Scientist: The target is a bacterial glutaredoxin domain-containing protein: MSKVTMYVKDGCPYCAAARKHFTEEGYEITEINVPKTPGAREKMLELSGGKSMVPVIVAEDGTVTVGFGGG

The starting binder is an antibody Fv: VH: EVQLVESGGGLIQPGGSLRLSCAASGLTFSDNIFSWVRQAPGKGLEWVSVIDLDGSTNYADSVKGRFTISRDNSKNTLYLQMNSLRAEDTAVYYCARVDMYGDSWGQGTLVTVSS VL: DIQMTQSPSSLSASVGDRVTITCQASQDVSGYLNWYQQKPGKAPKLLIYDTDNLQTGVPSRFSGSGSGTDFTFTISSLQPEDIATYYCQQDAEYPWTFGQGTRLEIK

Modelled complex:
């Protein structure tokens, strides 16, 4: 089963869209809620190259995607 | 283009109830998160409530237990049921799509709560 | 609840001036800080989301910066159409909260 880790926050429409996409594609999703998880913001910024935009999506192979499709 | 149109505002006595509607067009309604934001006359903005894609809801403390946000995806309509209204609920109520790529707000509907 | 405090409450500036408005959160908001513009009689308009991302169609004279609890909104060269009230807003944690607003006027 393919796996992704997503850095997210509550009330994020693009996080919700990403969750739907990866669920439909059969991925195992691990979500890290950035405001609620100590240290998560710093890790997310390290992965994103300093961008605070959510979601930040990390594939099993280490590929990092910042953001998810628009509206 | 996205359009949000609020309706259902009016004058009501304290303790009364109103239901606000927000009719949406130009978007895939079921794919969007919606929020209510209000503004008392001459005052700043106050977030009221949000409904997420999974149907979960959250409320400002000032309205929790009295207001209920809901949506009807078949009618592309967002609702705010307001019960036990108080004078401090007097405001223009805006519905808004929660979005970073296309900011969309209605023009608001006035609710006046006065004896 | 996270309180948002804007400074100044009102401000007067000339066309062409650099304008700076600050916003302080009562706790860390993880960079989830937005800036809205509201003109009289109109709904608010999102200008900047997540600290420093400019919304589509917003002129480049508007910018944002900050981290942690301290955030800044800047208009690099004030234009007559920028007369408005500006609000910061956090959407890191429920309940989402706005600052009290900054009224901007042209001298």
């Amino acid at each position: 089963m393919s796996k992704v880790t997503m850095y997210v926050k509550d009330g994020c429409p693009y996080c919700a869209a990403a969750r739907k996409h990866f669920t439909e594609e059969g991925y195992e999703i691990t979500e890290i809620n950035v405001p609620k998880t100590p240290g998560a913001r710093e890790k997310m910024l390290e992965l994103s190259g300093g961008k605070s935009m959510v979601p930040v999506i990390v594939a099993e192979d280490g590929t990092v995607t910042v953001g998810f499709g628009g509206g | 283009e996205v359009q949000l149109v609020e309706s259902g505002g009016g004058l009501i006595q304290p303790g009364g109830s109103l239901r606000l509607s927000c009719a949406a067009s130009g978007l895939t309604f079921s794919d969007n998160i919606f929020s209510w934001v209000r503004q008392a006359p001459g005052k700043g903005l106050e977030w009221v409530s949000v409904i997420d894609l999974d149907g979960s809801t959250n409320y400002a403390d000032s309205v929790k237990g009295r207001f209920t946000i809901s949506r009807d995806n078949s009618k592309n309509t967002l609702y705010l049921q307001m019960n036990s209204l108080r004078a401090e609920d007097t405001a223009v109520y805006y519905c808004a799509r929660v979005d970073m790529y296309g900011d969309s707000w209605g023009q608001g509907t006035l609710v006046t709560v006065s004896s | 609840d996270i309180q948002m405090t804007q400074s100044p409450s009102s401000l007067s500036a000339s066309v062409g001036d650099r304008v700076t408005i600050t916003c302080q959160a009562s706790q860390d908001v993880s960079g989830y800080l937005n800036w809205y513009q509201q003109k009289p009689g109109k709904a608010p308009k999102l200008l900047i989301y997540d600290t420093d991302n400019l919304q589509t169609g917003v002129p480049s004279r508007f910018s944002g910066s900050g981290s942690g609890t301290d955030f800044t909104f800047t208009i690099s060269s004030l234009q007559p159409e920028d007369i408005a009230t500006y609000y910061c807003q956090q959407d890191a944690e429920y309940p989402w909260t706005f600052g009290q607003g900054t009224r901007l006027e042209i001298k």

Where do they meet?

Colleague: Around the target loop from K9 to C12, the helix that follows it, and a neighbouring patch including V34, P35 and R41. The structures and outcomes here are a structural model's predictions, plausible but untested by experiment. H: and L: mark the antibody's heavy and light chains, each numbered sequentially, and unprefixed residues are the target's.

At the start, H:I33 and H:V98 rest against P13, while H:D99, H:M100 and H:Y101 meet Y14. L:Y32 lies against K9, V34, P35 and V54, L:D91 forms a salt bridge with K9, and L:Y94 and L:W96 cover D10 and G11.

Scientist: Would H:T57S with L:A92Y disrupt binding to the target?

Colleague: No, predicted binding looks undisturbed, and the starting design remains the incumbent. H:57, in CDR-H2, makes no lasting contact as either residue. In CDR-L3, the tyrosine rests on P35 as the alanine does. L:D28 gains a salt bridge with R41 and CDR-L1 gains hydrogen bonds to S52, but L:S30 lets go of P35 and R41, and H:I33 leaves P13. These changes may cancel out.

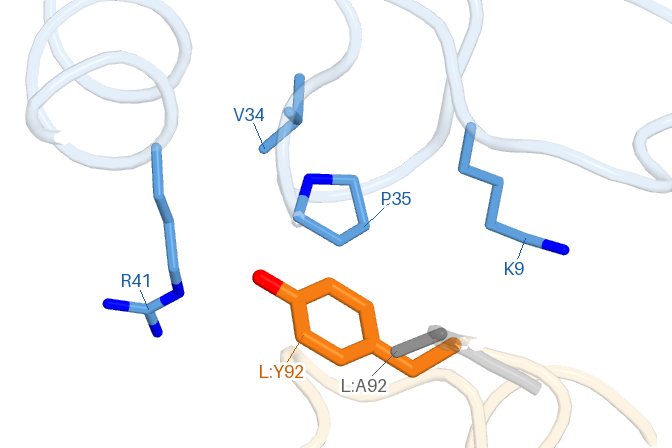
L:A92Y near K9, V34, P35 and R41, with the old side chain gray, the new one orange and the target's residues blue. Throughout, dashed lines are the polar contacts of just the one model drawn; the text goes by what most predictions agree on, which may be fewer bonds.

Scientist: Quick question: do H:L53P, L:A92Y and L:Y94I make the antibody bind better?

Colleague: Yes, predicted binding goes up, and this design becomes the incumbent. The CDR-H2 proline keeps the leucine's contact with A16, and L:Y92 sits on P35. L:I94 still touches D10 but loses the tyrosine's hydrogen bond to the G11 backbone. The pose shifts: L:D28 pairs with R41, L:S30 leaves P35 and bonds to R41 through its side chain instead of its backbone, L:Y32 reaches M53, and H:D99 loses its bond to Y14. The new seating may help, but no single substitution can take the credit.

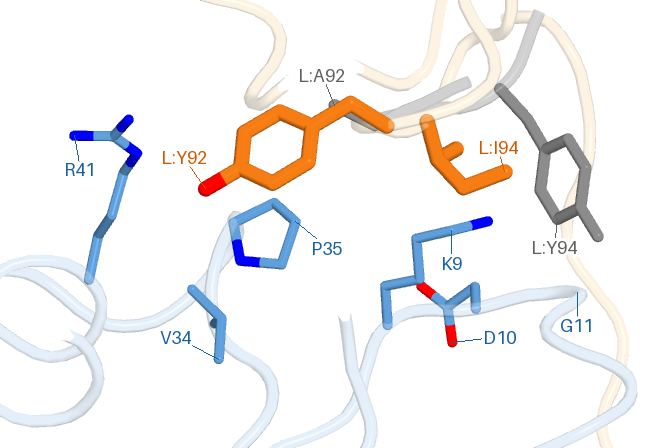
L:A92Y and L:Y94I beside K9, D10, G11, V34, P35 and R41.

Scientist: Does H:D52E weaken or strengthen binding?

Colleague: It strengthens it in the prediction, so it joins the incumbent. The CDR-H2 aspartate only grazes G11 and R19. Glutamate, one methylene longer, reaches the G11 backbone and makes a hydrogen bond. That apparently outweighs bringing its negative charge close to D10.

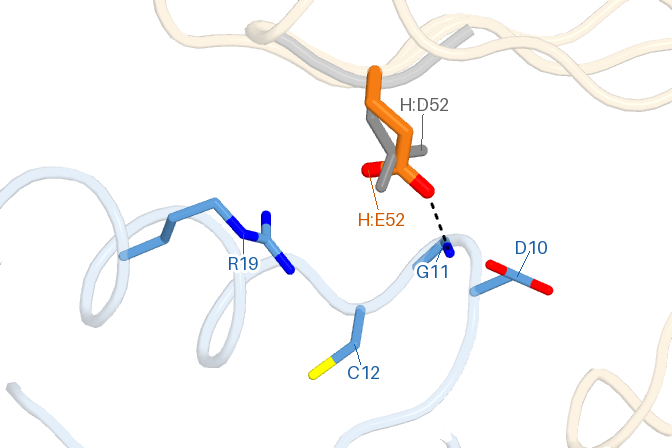
H:D52E with D10, G11, C12 and R19.

Scientist: How does L:E93I look for binding?

Colleague: Poor; predicted binding deteriorates, so the glutamate stays. Both side chains lie against P35 from CDR-L3, so the contacts don't explain the loss. Perhaps a negative charge is useful with K36 nearby, though no salt bridge appears.

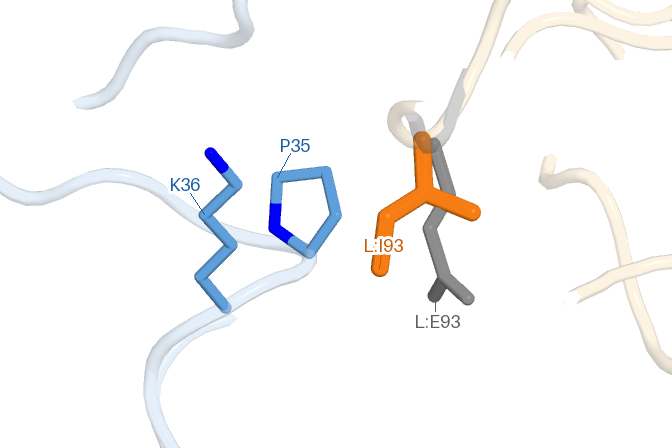
L:E93I next to P35 and K36.

Scientist: Tell me whether H:V98D affects binding.

Colleague: It seems to: modelled binding weakens, and the incumbent stands. This CDR-H3 position touches P13 either way, and L:W96 even gains contact with D10. The likely cost is placing a carboxylate against a nonpolar proline ring, where it sheds water without finding a partner.

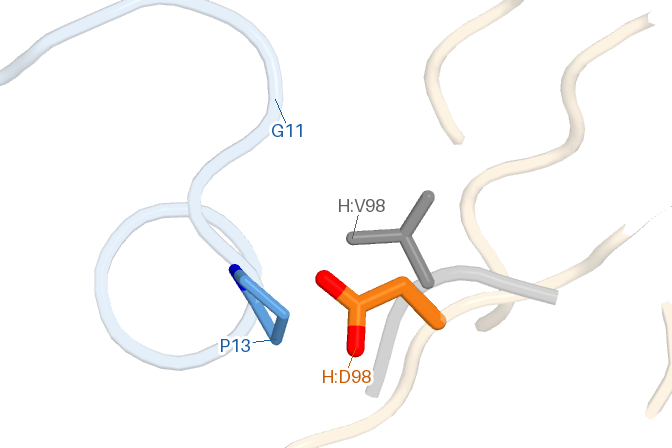
H:V98D alongside G11 and P13.

Scientist: Would H:I33V, H:E52F and H:M100N disrupt binding?

Colleague: Yes, predicted binding is severely disrupted, and the design is dropped. In the incumbent, H:I33 of CDR-H1 covers G11, C12 and P13, H:E52 bonds to the G11 backbone, and H:M100 lies across P13 and Y14. The variant has no reliable placement, so its contacts are unknown. Valine is shorter, phenylalanine cannot make that hydrogen bond, and asparagine is polar; any of these could contribute.

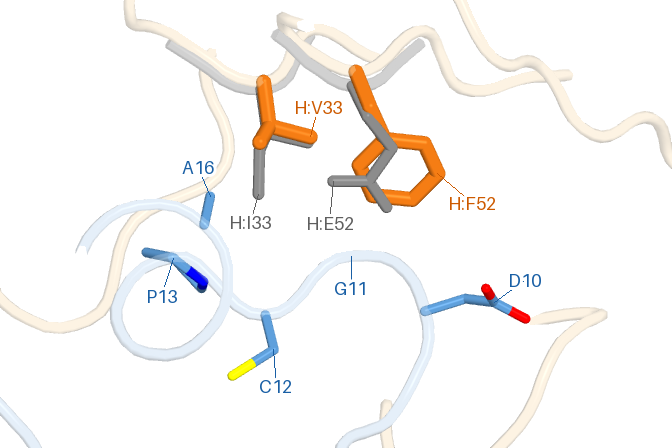
H:E52F and H:I33V laid onto the incumbent's pose, near D10, G11, C12, P13 and A16.

Scientist: Does H:V98L with L:W96T make it bind better?

Colleague: No, it is predicted to bind far worse, and neither is kept. H:V98 normally meets P13, and L:W96 in CDR-L3 lies over G11, but the model cannot dock this variant with confidence. Leucine might crowd the proline, or threonine might leave a gap where the broad indole covers the glycine. The pair doesn't separate those explanations.

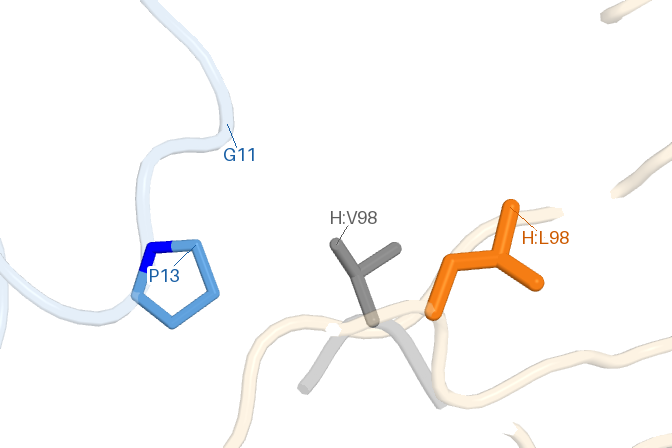
H:V98L superimposed on the incumbent's pose, with G11 and P13.

Scientist: Do H:E52V, H:P53V and H:D54Q weaken or strengthen binding?

Colleague: They weaken it greatly in the prediction, so the incumbent holds. These CDR-H2 positions supply the G11 hydrogen bond, the A16 contact and a glancing touch on R19. No dependable pose emerges after the change. Valine cannot replace the glutamate's bond, and removing proline may loosen the loop, but the causes are entangled.

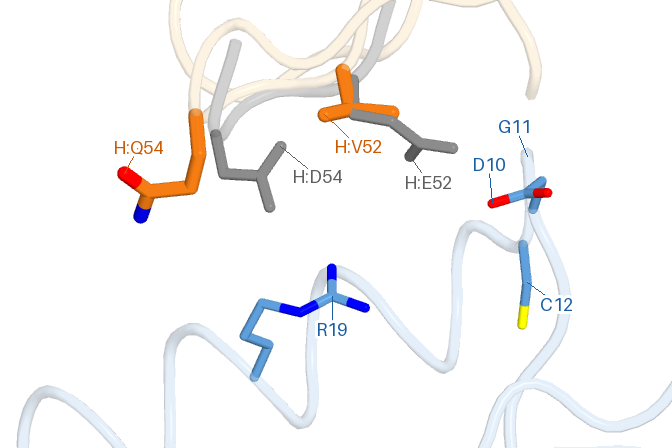
H:E52V and H:D54Q placed on the incumbent's pose, beside D10, G11, C12 and R19.

Scientist: How does H:D31S look?

Colleague: Poor; computed binding declines, and the aspartate is retained. From CDR-H1 it lies against K20 on the target helix and forms a salt bridge. Serine, shorter and neutral, makes no consistent contact. As this is the only substitution, the lost charge pair is the likely reason.

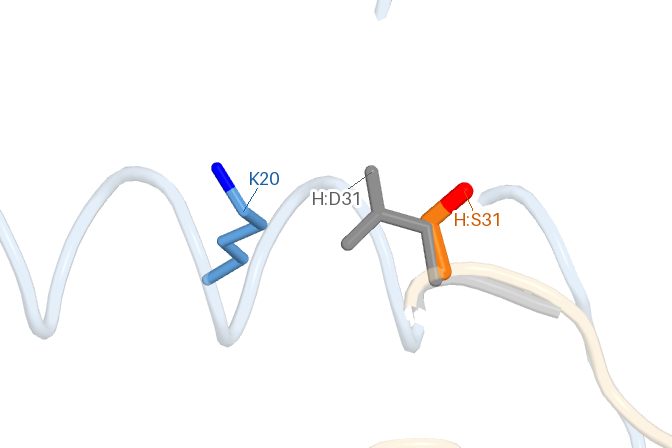
H:D31S opposite K20.

Scientist: Tell me whether H:D54E, L:Y32V and L:D91N affect binding.

Colleague: They seem to: predicted binding weakens sharply, and none is carried forward. In the incumbent, H:D54 just brushes R19, L:Y32 of CDR-L1 touches K9 and M53 and bonds to the V54 backbone, and the L:D91 backbone bonds to K9. The variant's position is too uncertain to read contacts from. Valine lacks the tyrosine's reach and hydroxyl, making it a suspect, though an unproven one.

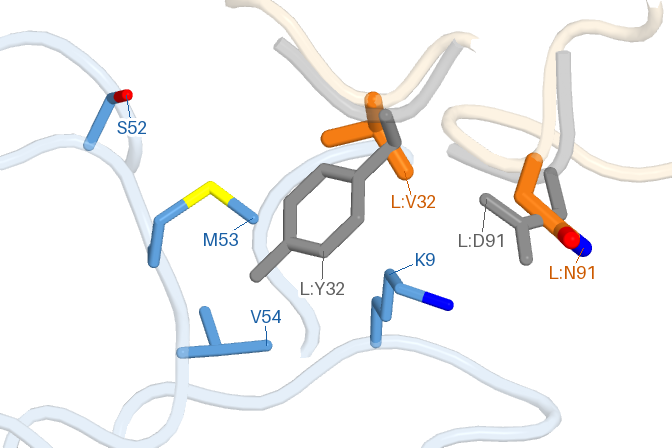
L:Y32V and L:D91N overlaid on the incumbent's pose, with K9, S52, M53 and V54.

Scientist: Would L:S30R, L:D91G and L:Y92N disrupt binding?

Colleague: Yes, the predicted disruption is large, and the incumbent is unchanged. L:S30 ordinarily bonds to R41, L:D91 holds K9 through its backbone, and L:Y92 covers P35. The model finds no convincing arrangement for the variant. Arginine could repel R41, glycine could make CDR-L3 more flexible, and asparagine offers the proline little nonpolar surface.

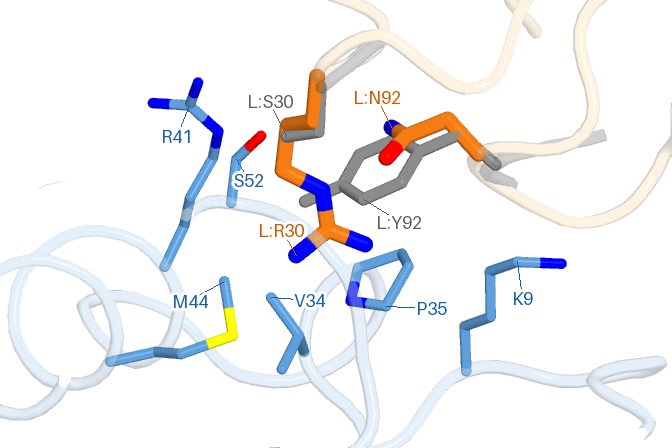
L:S30R and L:Y92N set onto the incumbent's pose, near K9, V34, P35, R41 and S52.

Scientist: Quick question: does H:Y101D improve binding?

Colleague: No, predicted binding stays about the same, so the incumbent keeps its place. By this stage the CDR-H3 tyrosine only skims Y14 and G70, and aspartate has no stable contact. Swapping a ring for a charge at so little cost suggests the position is peripheral.

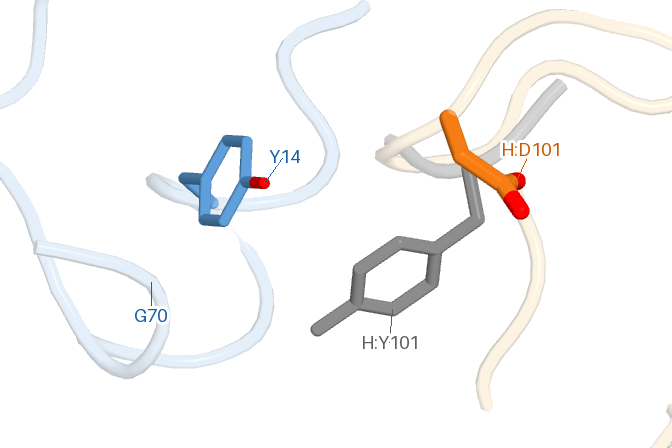
H:Y101D with Y14 and G70.

Scientist: Do L:Y32D, L:D50E and L:D91A weaken or strengthen binding?

Colleague: They weaken it in the model, and the design is set aside. L:D32 gains a salt bridge with K9 but gives up the tyrosine's packing and its bond to the V54 backbone. In CDR-L2, L:E50 loses the aspartate's contact with M53. L:A91 keeps the K9 hydrogen bond, which uses the antibody's backbone. The new charge pair apparently cannot repay the combined losses.

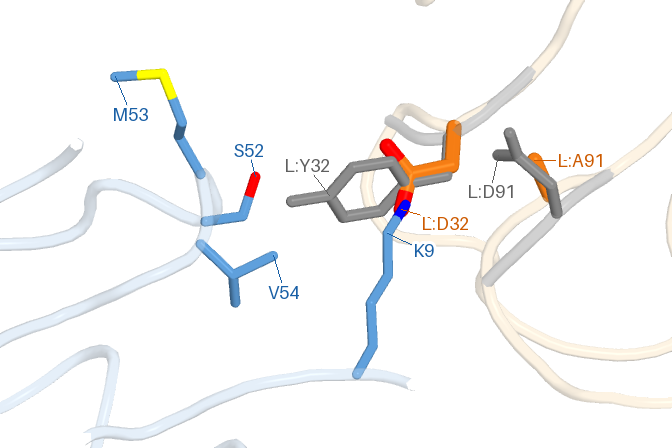
L:Y32D and L:D91A among K9, S52, M53 and V54.

Scientist: How does H:Y101I with L:Y92W look?

Colleague: Promising: predicted binding improves, and both enter the incumbent. Isoleucine loses the tyrosine's faint contacts and makes no regular ones. At L:92, where tyrosine meets only P35, tryptophan spans K9, V34 and P35, and L:Y32 now also nestles against V54. The larger ring suits a patch of valine, proline and lysine's hydrocarbon stem. It is the likelier contributor, although it isn't tested alone.

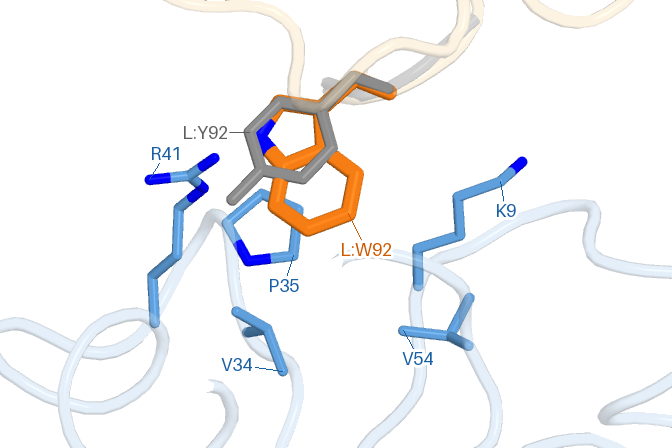
L:Y92W with K9, V34, P35, R41 and V54.

Scientist: Tell me whether L:S30N and L:D91E affect binding.

Colleague: They don't appear to in the prediction, and neither is adopted. Asparagine preserves the serine's hydrogen bonds to R41 and the S52 backbone, adding some contact with S52. Glutamate retains the backbone bond to K9. The same polar links survive, which probably explains the steady result.

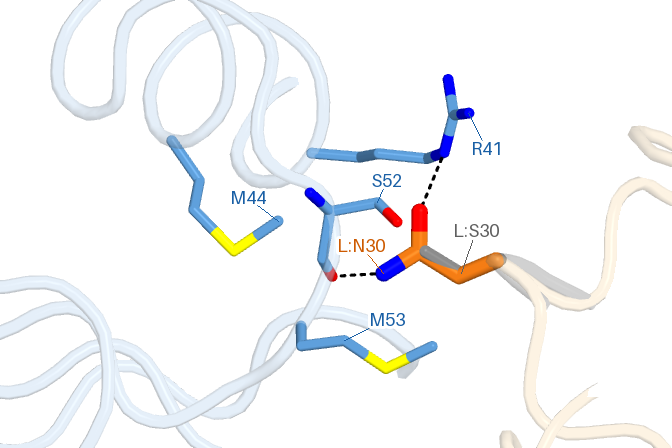
L:S30N near R41, M44, S52 and M53.

Scientist: Would H:D31L, L:S30H and L:Y32E disrupt binding?

Colleague: Yes, modelled binding falls steeply, so the incumbent remains. No trustworthy pose is left to inspect. Leucine cannot make H:D31's salt bridge with K20, histidine may be too bulky for L:S30's place between R41 and S52, and glutamate removes L:Y32's ring from K9, M53 and V54. Their shares of the loss are unknown.

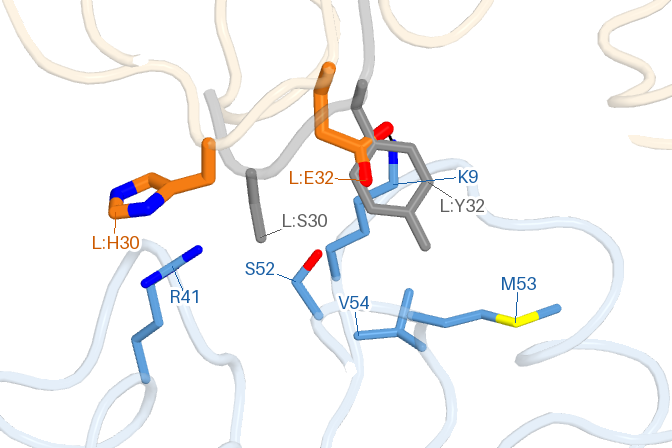
L:Y32E and L:S30H mapped onto the incumbent's pose, with K9, R41, S52, M53 and V54.

Scientist: Does L:Y32Q make the antibody bind better?

Colleague: No, it is predicted to bind worse, and the tyrosine stays. Glutamine hydrogen-bonds to K9, and L:D91 gains a salt bridge with that lysine. But the packing against K9, M53 and V54 disappears, as does the bond to the V54 backbone. This single substitution suggests that extra polar links to K9 cannot replace the tyrosine, consistent with the designs carrying valine, aspartate or glutamate here.

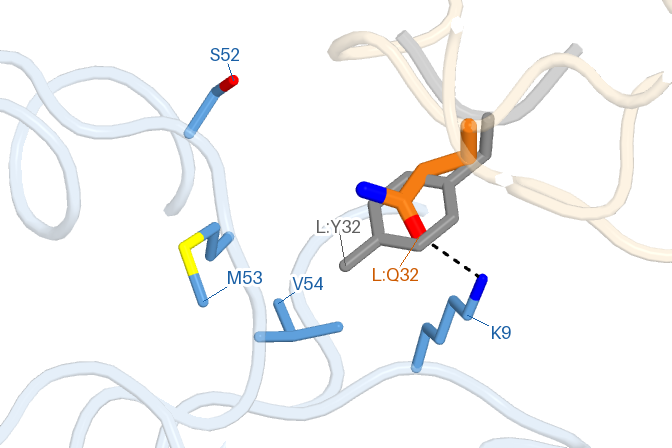
L:Y32Q beside K9, S52, M53 and V54.

Scientist: Which design comes out best overall?

Colleague: The one carrying H:D52E, H:L53P, H:Y101I, L:A92W and L:Y94I relative to the start. It is predicted to bind far better than the starting design, with a confidently modelled interface.

Its sequence is: VH: EVQLVESGGGLIQPGGSLRLSCAASGLTFSDNIFSWVRQAPGKGLEWVSVIEPDGSTNYADSVKGRFTISRDNSKNTLYLQMNSLRAEDTAVYYCARVDMIGDSWGQGTLVTVSS VL: DIQMTQSPSSLSASVGDRVTITCQASQDVSGYLNWYQQKPGKAPKLLIYDTDNLQTGVPSRFSGSGSGTDFTFTISSLQPEDIATYYCQQDWEIPWTFGQGTRLEIK

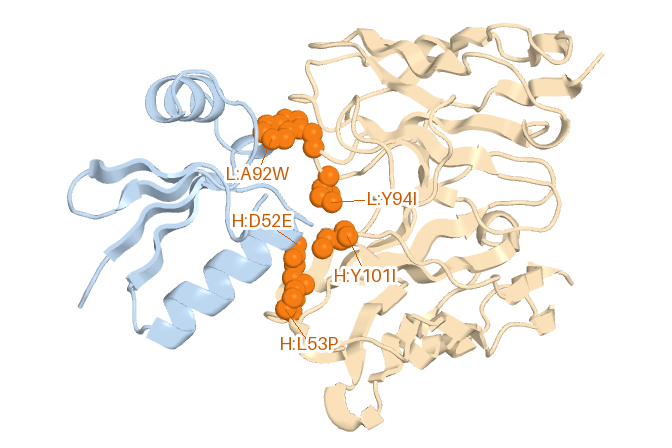
The whole final complex, with the target pale blue, the binder pale orange and side chains that differ from the start as orange spheres.

Scientist: So what does this target want from a binder?

Colleague: The predictions favor aromatic cover around K9: tyrosine at L:32, reaching M53 and V54, and probably tryptophan at L:92, over V34 and P35. Around G11 to Y14 they favor nonpolar side chains, most clearly H:V98 against P13. H:I33, H:M100 and L:W96 belong to that surface too, though they are only changed in combinations.

They also favor well-placed acids: H:E52 for the G11 backbone, H:D31 for K20, and L:E93 for less clear reasons. L:D28 pairs with R41 but is never varied. A small polar residue suits L:30, while L:91 bonds through its backbone and H:101 seems tolerant.

The things to avoid are a carboxylate against P13, losing the acids at H:31 or L:93, removing the side chain that bonds to G11, and trading the L:32 ring for polar contacts with K9.